# Nanobody design against the ferric uptake regulation protein

The target is the ferric uptake regulation protein from Burkholderia: MKAIYTELARAGIRPTASRFSVLKLFREHPDAHFSVEQIYRTLSGGPEPVSLASTYRTLSAFVESGLVTSASLGDSRVVYELNHGRPHHHLVCRRCGDICDLHDDDLTAQFERVASGHRYTCHTAALVISGTCPACQAKGG

The starting nanobody, numbered sequentially along its chain: QVQLVESGGGLVQAGGSLRLSCAASGSIISIIGMGWYRQAPGKQRELVAAIYPGGLIEYADSVKGRFTLSRDNAKNTVYLQMNSLKPEDTAVYYCNVLTFREYWGQGTQVTVSS

Folding the sequences together gives this model.
């Protein structure tokens, strides 16, 4: 498969077996949010051995290069996802931990307006809405 | 720039304890990987303990059960509690940011006498 190799090369990342495996996992689950532990456990069951340290360093390299983004969801919870090139935010269920992507260009524009009103240049903004998801609401939440 | 300041090293008899501290500035440690490495004379630097986002902690096999890594997010500080110290734990201990671009402290000497 040349697509993963090409993507790593265009990002300036020398391909290794572990780097291939991590990017492949994201490509197989393009809307997924993974913690470093989830990636490590998933790949440790596969054909190439990985360590936590190598997994985390790979994720750090992917974030720096823009292949992947990270999101802090509160309480030291950090997840990683493919960078689709479009700013987005997150809804998190406080009952079950479910994560929903929120794509809203009006919210993004509003963050820029608010930052300008405080005389800031807006480089990035991240919104996390903590709530109760529809499945948990159906259970009486 | 991330800056790391280690403290808590010293001389201790075998079987004793020390607590190392690493105060960080220029980054929020709750969302990055942090760890301790050590380097004995004539040896390569090796991982001792690491904490990752989400609170997952990894230890080198040689220190499991004796060392405890913890993090205080309010003080932006990681701690390494070292119990049951052995002469082979003698090394310079370095605090480190575990990202692809590494940031290191100056190191703190730990010497364990027999």
């Amino acid at each position: 498969m040349k697509a993963i190799y090409t993507e790593l090369a265009r990002a300036g990342i020398r391909p290794t077996a572990s780097r291939f495996s991590v990017l492949k996992l994201f490509r197989e689950h393009p809307d997924a949010h993974f913690s470093v532990e989830q990636i490590y456990r998933t790949l440790s069951g596969g054909p190439e051995p990985v360590s936590l340290a190598s997994t985390y360093r790979t994720l750090s390299a992917f974030v720096e290069s823009g292949l992947v983004t990270s999101a802090s969801l509160g309480d030291s919870r950090v997840v990683y996802e493919l960078n689709h090139g479009r700013p987005h935010h997150h809804l998190v269920c406080r009952r079950c931990g479910d994560i929903c992507d929120l794509h809203d260009d009006d919210l993004t524009a509003q963050f820029e307006r608010v930052a300008s009103g405080h005389r800031y240049t807006c480089h990035t903004a991240a919104l996390v809405i903590s709530g109760t998801c529809p499945a948990c609401q159906a259970k009486g939440g | 720039q991330v800056q790391l300041v280690e403290s808590g090293g010293g001389l201790v008899q075998a079987g004793g304890s020390l607590r190392l501290s690493c105060a960080a500035s220029g980054s929020i440690i709750s969302i990055i990987g942090m760890g301790w490495y050590r380097q004995a004379p004539g040896k390569q630097r090796e991982l001792v303990a690491a904490i990752y986002p989400g609170g997952l902690i990894e230890y080198a096999d040689s220190v499991k059960g004796r060392f405890t890594l913890s993090r205080d997010n309010a003080k932006n500080t990681v701690y390494l509690q070292m119990n049951s110290l052995k002469p082979e734990d003698t090394a310079v201990y370095y605090c480190n940011v575990l990202t692809f671009r590494e940031y290191w402290g100056q190191g703190t000497q730990v010497t364990v006498s027999s």

All structures and outcomes here are computed predictions, and none has been checked by experiment.

## CDR2 and the neighboring loops

Step 1 is Y52->R in CDR2. This variant is predicted to engage the target less strongly than the starting design, which remains the best design so far. The substitution trades an aromatic ring for a flexible positive side chain, but neither version settles into a reliable pose, so contacts cannot explain the drop.

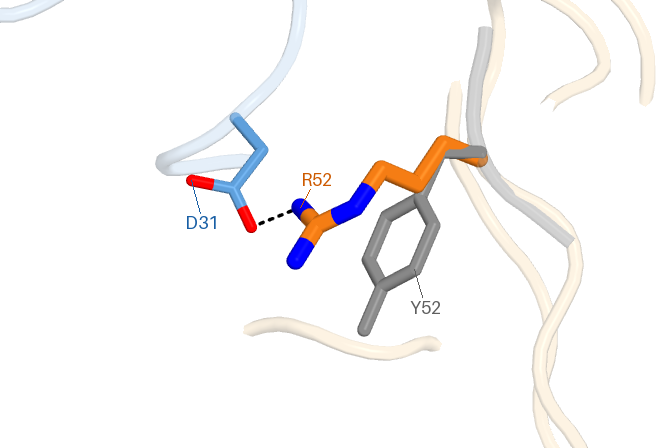
Y52->R near target D31, with the old binder overlaid on the new pose, the old side chain gray, the new one orange and target residues blue. Each close-up shows one of several predicted models, with close polar atoms joined by dashes; the text counts only contacts that most of the models share.

Step 2 pairs S30->I in CDR1 with L56->F in CDR2. Predicted affinity comes out behind the start. Both substitutions add hydrophobic bulk, but the model still finds no convincing placement on the target.

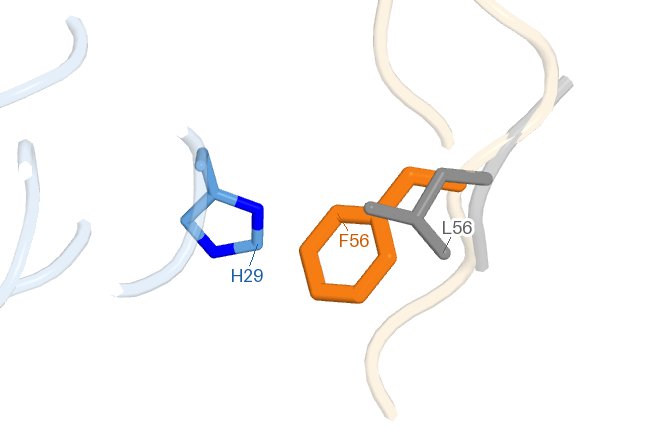
L56->F near target H29, with the old binder overlaid on the new pose.

Step 3 combines Y52->R and L56->V, both in CDR2, and the modelled interaction is undermined. Arginine at binder position 52 fares no better than the start when paired with a shorter side chain at 56, and the pose stays uncertain.

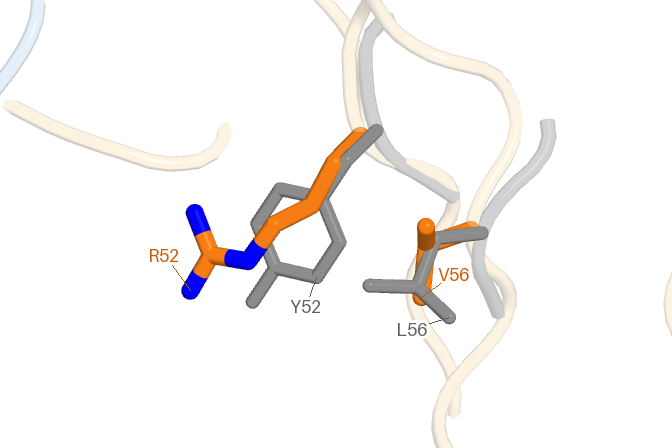
Y52->R and L56->V, with the old binder overlaid on the new pose and no target residue close enough to draw.

Step 4 makes S30->M in CDR1 and G54->E in CDR2. The predicted binding verdict is worse. Glutamate adds charge and restricts a flexible glycine position, though without a trustworthy pose I can't blame either substitution.

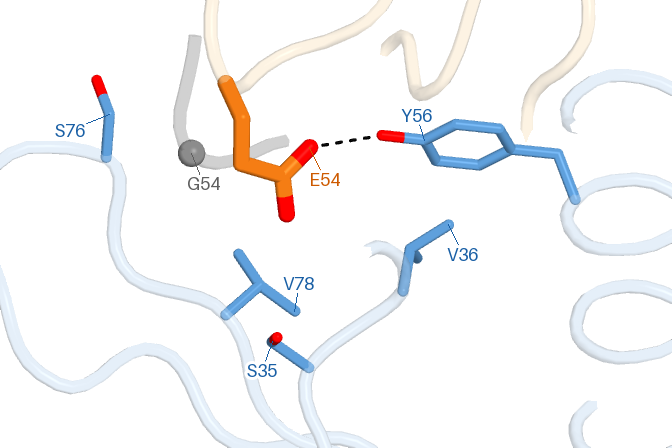
G54->E with target S35, V36, Y56, S76 and V78.

Step 5 brings E58->V in CDR2 and R101->Q in CDR3, and the modelled complex seems more loosely bound. Each removes a charge from the binder. There is again no dependable interface to inspect, and the starting design stays in place.

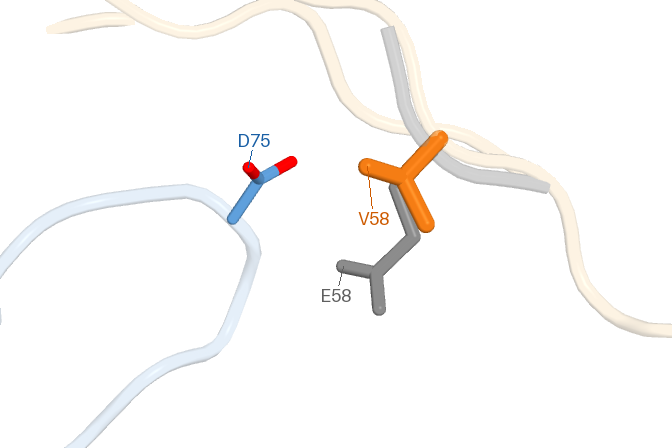
E58->V near target D75, with the old binder overlaid on the new pose.

Step 6 is Y52->F with G55->D, both in CDR2. The pair leaves the predicted hold on the target far tighter, and this becomes the best design so far. A defined pose now appears, with binder F52 resting against L52, A53 and Y56 on a target helix, while binder D55 makes no lasting contact.

Phenylalanine is tyrosine without the hydroxyl, so it plausibly suits this largely nonpolar patch better. D55 could also help by shaping the loop, and this step cannot separate the two.

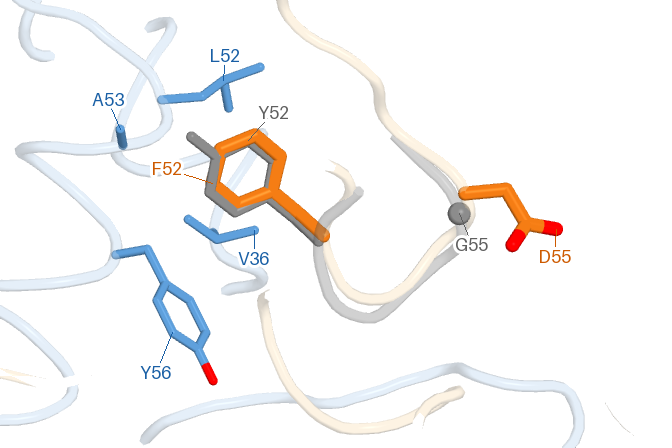
Y52->F and G55->D with target V36, L52, A53 and Y56.

## CDR3 and the edges of the binding face

Step 7 is T99->N in CDR3. The variant is predicted to engage the target far less strongly than the best design so far. Binder T99 only grazes target R57 and S60, yet with asparagine the pose becomes unreliable. Such light contacts don't explain a loss this large. Perhaps the branched threonine helps hold CDR3 in shape.

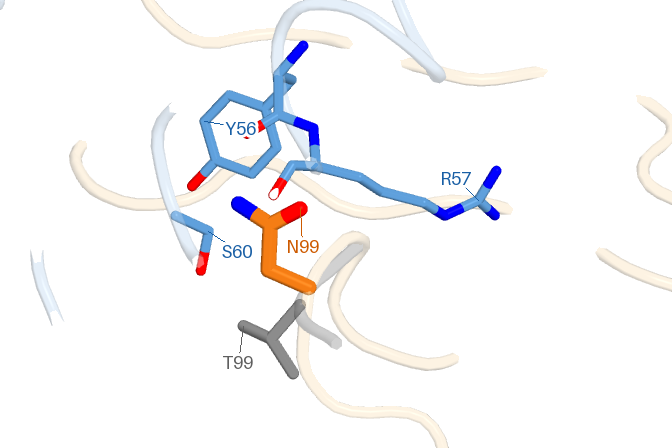
T99->N with target Y56, R57 and S60, the variant overlaid on the earlier design's pose.

Step 8 pairs G54->K in CDR2 with R101->Y in CDR3. Its computed affinity comes out far behind the best design so far. Binder G54 had a backbone-to-backbone hydrogen bond with target S76, whereas K54 forms a salt bridge with target E37. Binder R101 had a salt bridge with target E64, which Y101 merely leans against.

The binder also shifts. Its L98 now touches target R57, and its T99 and F100 form backbone hydrogen bonds to target S60. Meanwhile binder I31 and P53 leave target V78, and binder G33 loses its backbone hydrogen bond to target Y56. The new contacts apparently don't make up for the old ones, and neither substitution is kept.

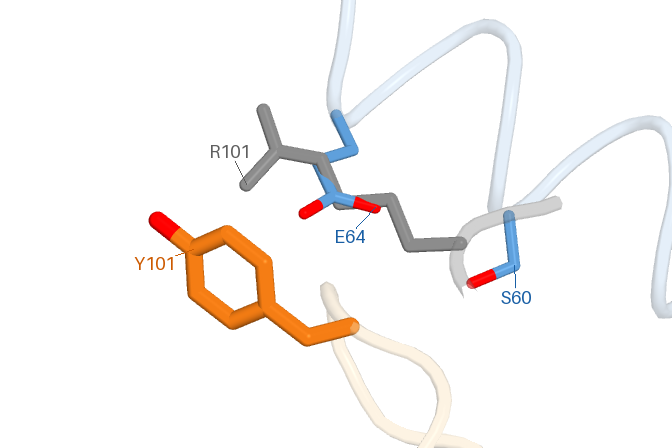
R101->Y with target S60 and E64, the old binder overlaid on the new pose.

Step 9 makes I31->V in CDR1 and E58->Y in CDR2, and the predicted interaction is severely undermined. Binder I31 had rested on target V78. Binder E58 had lain against target S51 and L52 while hydrogen bonding to the backbone of L52 and A53. The variant has no reliable pose. Valine shortens a hydrophobic contact and tyrosine removes a carboxylate, so either could be responsible.

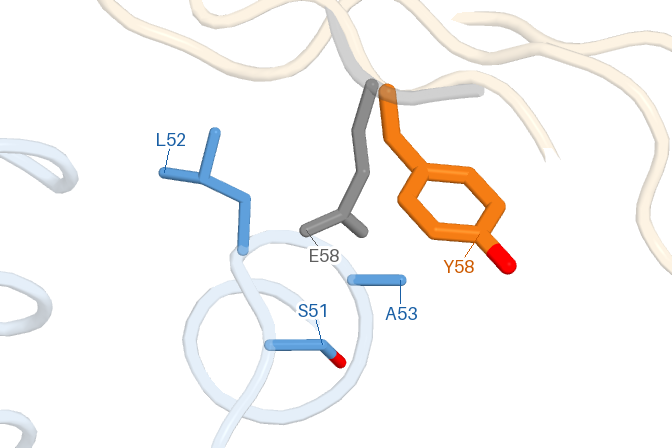
E58->Y with target S51, L52 and A53, the variant overlaid on the earlier design's pose.

## The CDR1 and CDR2 surface

Step 10 is I28->S in CDR1. The predicted binding verdict is improved, and S28 joins the best design so far. Neither side chain stays in contact with the target, but nearby binder I31 gains a contact with target S76. The effect is probably indirect, with the small polar serine letting CDR1 settle a little differently.

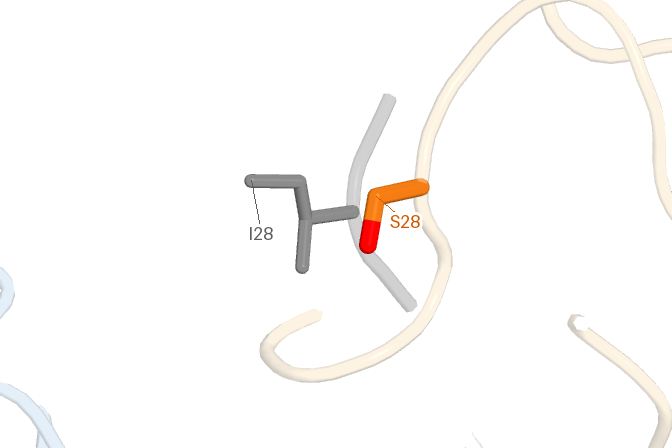
I28->S, with no target residue close enough to draw.

Step 11 combines G33->I in CDR1 with I57->W in CDR2, and the modelled complex seems far more loosely bound. Binder G33 had a backbone hydrogen bond to target Y56, while binder I57 had no persistent contact. The variant loses its defined pose. I suspect a side chain at 33 crowds that close approach to the tyrosine, though the tryptophan may contribute.

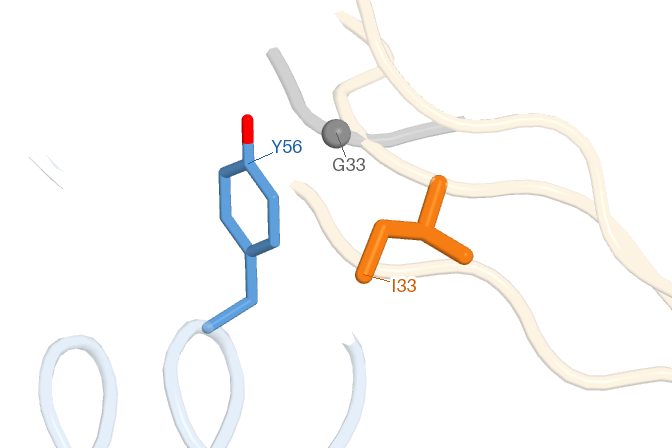
G33->I with target Y56.

Step 12 is F52->G with I57->K, both in CDR2. Together they leave the predicted hold far looser than in the best design so far. Where binder F52 covered target L52, A53 and Y56, glycine only brushes L52 and Y56. Binder position 57 makes no stable contact before or after.

The pose moves, bringing binder L56 and E58 against target Y40, with a hydrogen bond from E58. Binder P53 leaves target V78, and the hydrogen bonds from binder G54 to target S76 and from binder E58 to target A53 disappear. Removing the ring is the likelier cause, although it isn't tested alone here.

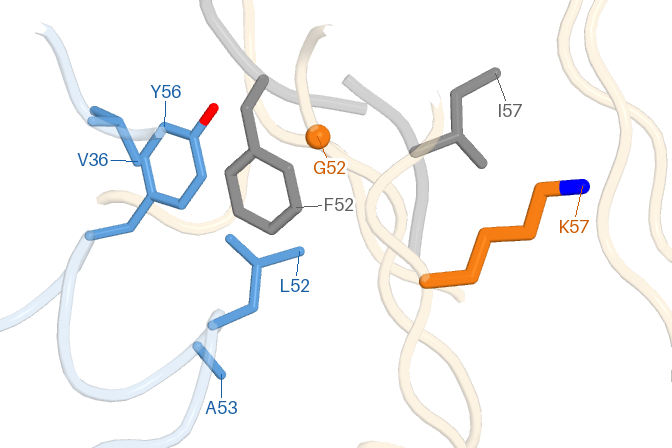
F52->G and I57->K with target V36, L52, A53 and Y56.

Step 13 tries E58->V alone in CDR2. This variant is predicted to engage the target much less strongly than the best design so far, and its placement becomes uncertain. Valine cannot replace the glutamate's hydrogen bonds to the backbone of target L52 and A53. Those residues begin a helix, where exposed backbone NH groups typically welcome a negative charge, so binder E58 probably acts as a cap.

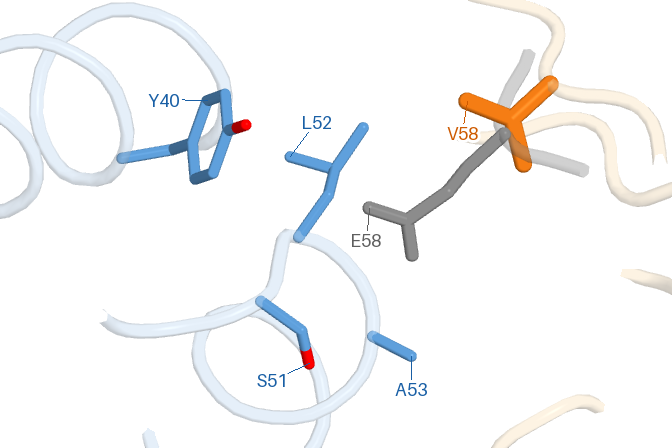
E58->V with target Y40, S51, L52 and A53.

## Around the target's S76 loop and Y56 helix

Step 14 pairs G54->Q in CDR2 with F100->E in CDR3. Predicted affinity comes out ahead, making this the best design so far. Binder Q54 keeps the glycine's backbone hydrogen bond with target S76 and adds packing against S76 and R77. Binder F100 had no regular partner, while E100 forms a salt bridge with target R19.

In exchange, binder P53 loses contact with target Y56, and binder L98 loses a backbone hydrogen bond to target R57. Both new side chains make chemically sensible contacts, so I can't give the credit to just one.

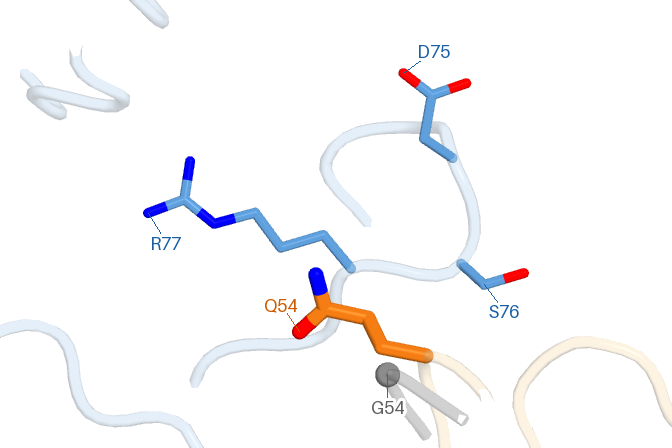
G54->Q with target D75, S76 and R77.

Step 15 is F52->T in CDR2, and the computed interaction is badly undermined. Threonine still reaches target L52 but gives up A53 and Y56. Binder I31 also comes away from target S76 and V78, and binder P53 from V78.

Binder P53 regains target Y56, and new hydrogen bonds link binder Q54 to the target S76 backbone and binder E58 to target Y40, evidently without compensating. This single substitution supports the idea that position 52 needs a large nonpolar ring.

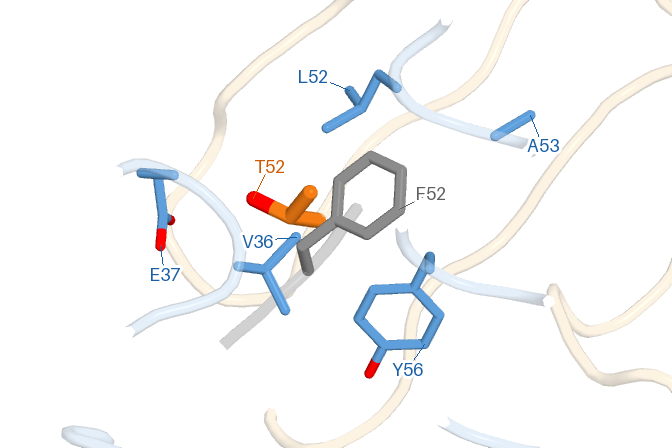
F52->T with target V36, E37, L52, A53 and Y56.

Step 16 is E58->Q in CDR2. The predicted binding verdict, against the best design so far, is worse. Glutamine still lies against target L52 but loses the S51 contact and the hydrogen bonds to the L52 and A53 backbone. The two side chains are nearly the same size, which suggests the carboxylate itself matters, as expected for a helix cap.

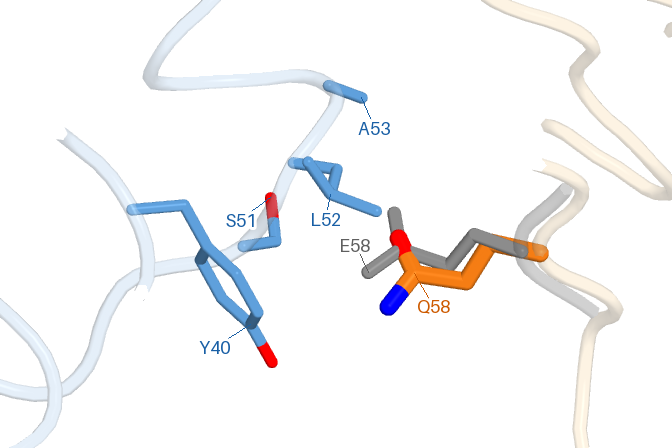
E58->Q with target Y40, S51, L52 and A53.

Step 17 makes G33->W in CDR1 and L56->M in CDR2, and the modelled complex seems much more loosely bound. Binder G33 had its backbone hydrogen bond to target Y56, and binder L56 sat against target E37. No reliable pose survives. Crowding at 33 would fit both this result and step 11, but each includes a second substitution.

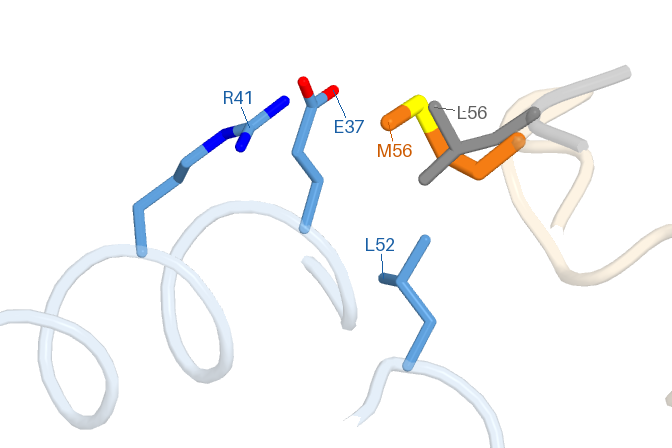
L56->M with target E37, R41 and L52, the variant overlaid on the earlier design's pose.

## The complete interface

The overall best design comes from step 14 and carries I28->S, Y52->F, G54->Q, G55->D and F100->E. It is predicted to bind far better than the start, with moderate confidence in the modelled interface.

Its sequence is: QVQLVESGGGLVQAGGSLRLSCAASGSSISIIGMGWYRQAPGKQRELVAAIFPQDLIEYADSVKGRFTLSRDNAKNTVYLQMNSLKPEDTAVYYCNVLTEREYWGQGTQVTVSS

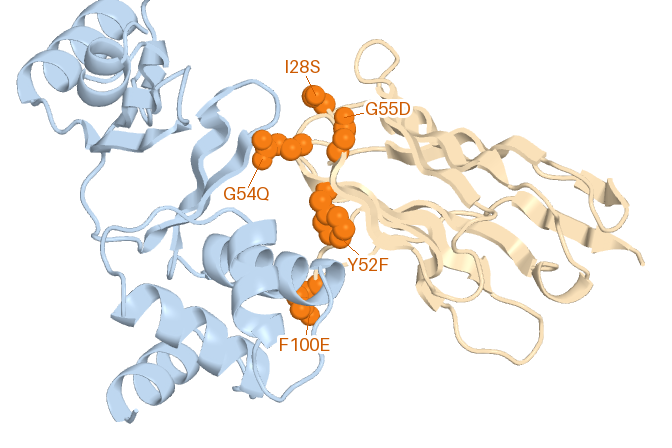
The whole final complex, with the target pale blue, the binder pale orange and side chains that differ from the start as orange spheres.

The predictions favor a binder built around the target helix carrying L52, A53 and Y56. They call for phenylalanine at binder position 52 to cover those residues and glutamate at 58 to hydrogen bond to the start of the helix. Glycine at 33 appears to allow a close backbone approach to target Y56, which binder L98 also touches. Binder framework residue Y37 hydrogen bonds to target R57, and binder L56 rests on target E37.

On one flank, the favored design keeps hydrophobic I31 and P53 against target V78, with Q54 along target S76 and R77. On the other, acidic E100 meets target R19. Away from direct contact, serine is preferred to isoleucine at binder position 28.

The predictions argue against small side chains at binder position 52, losing the carboxylate at 58, asparagine at 99 and probably any bulk at 33. They also disfavor substitutions that gain new contacts while pulling the binder away from target S76 and V78.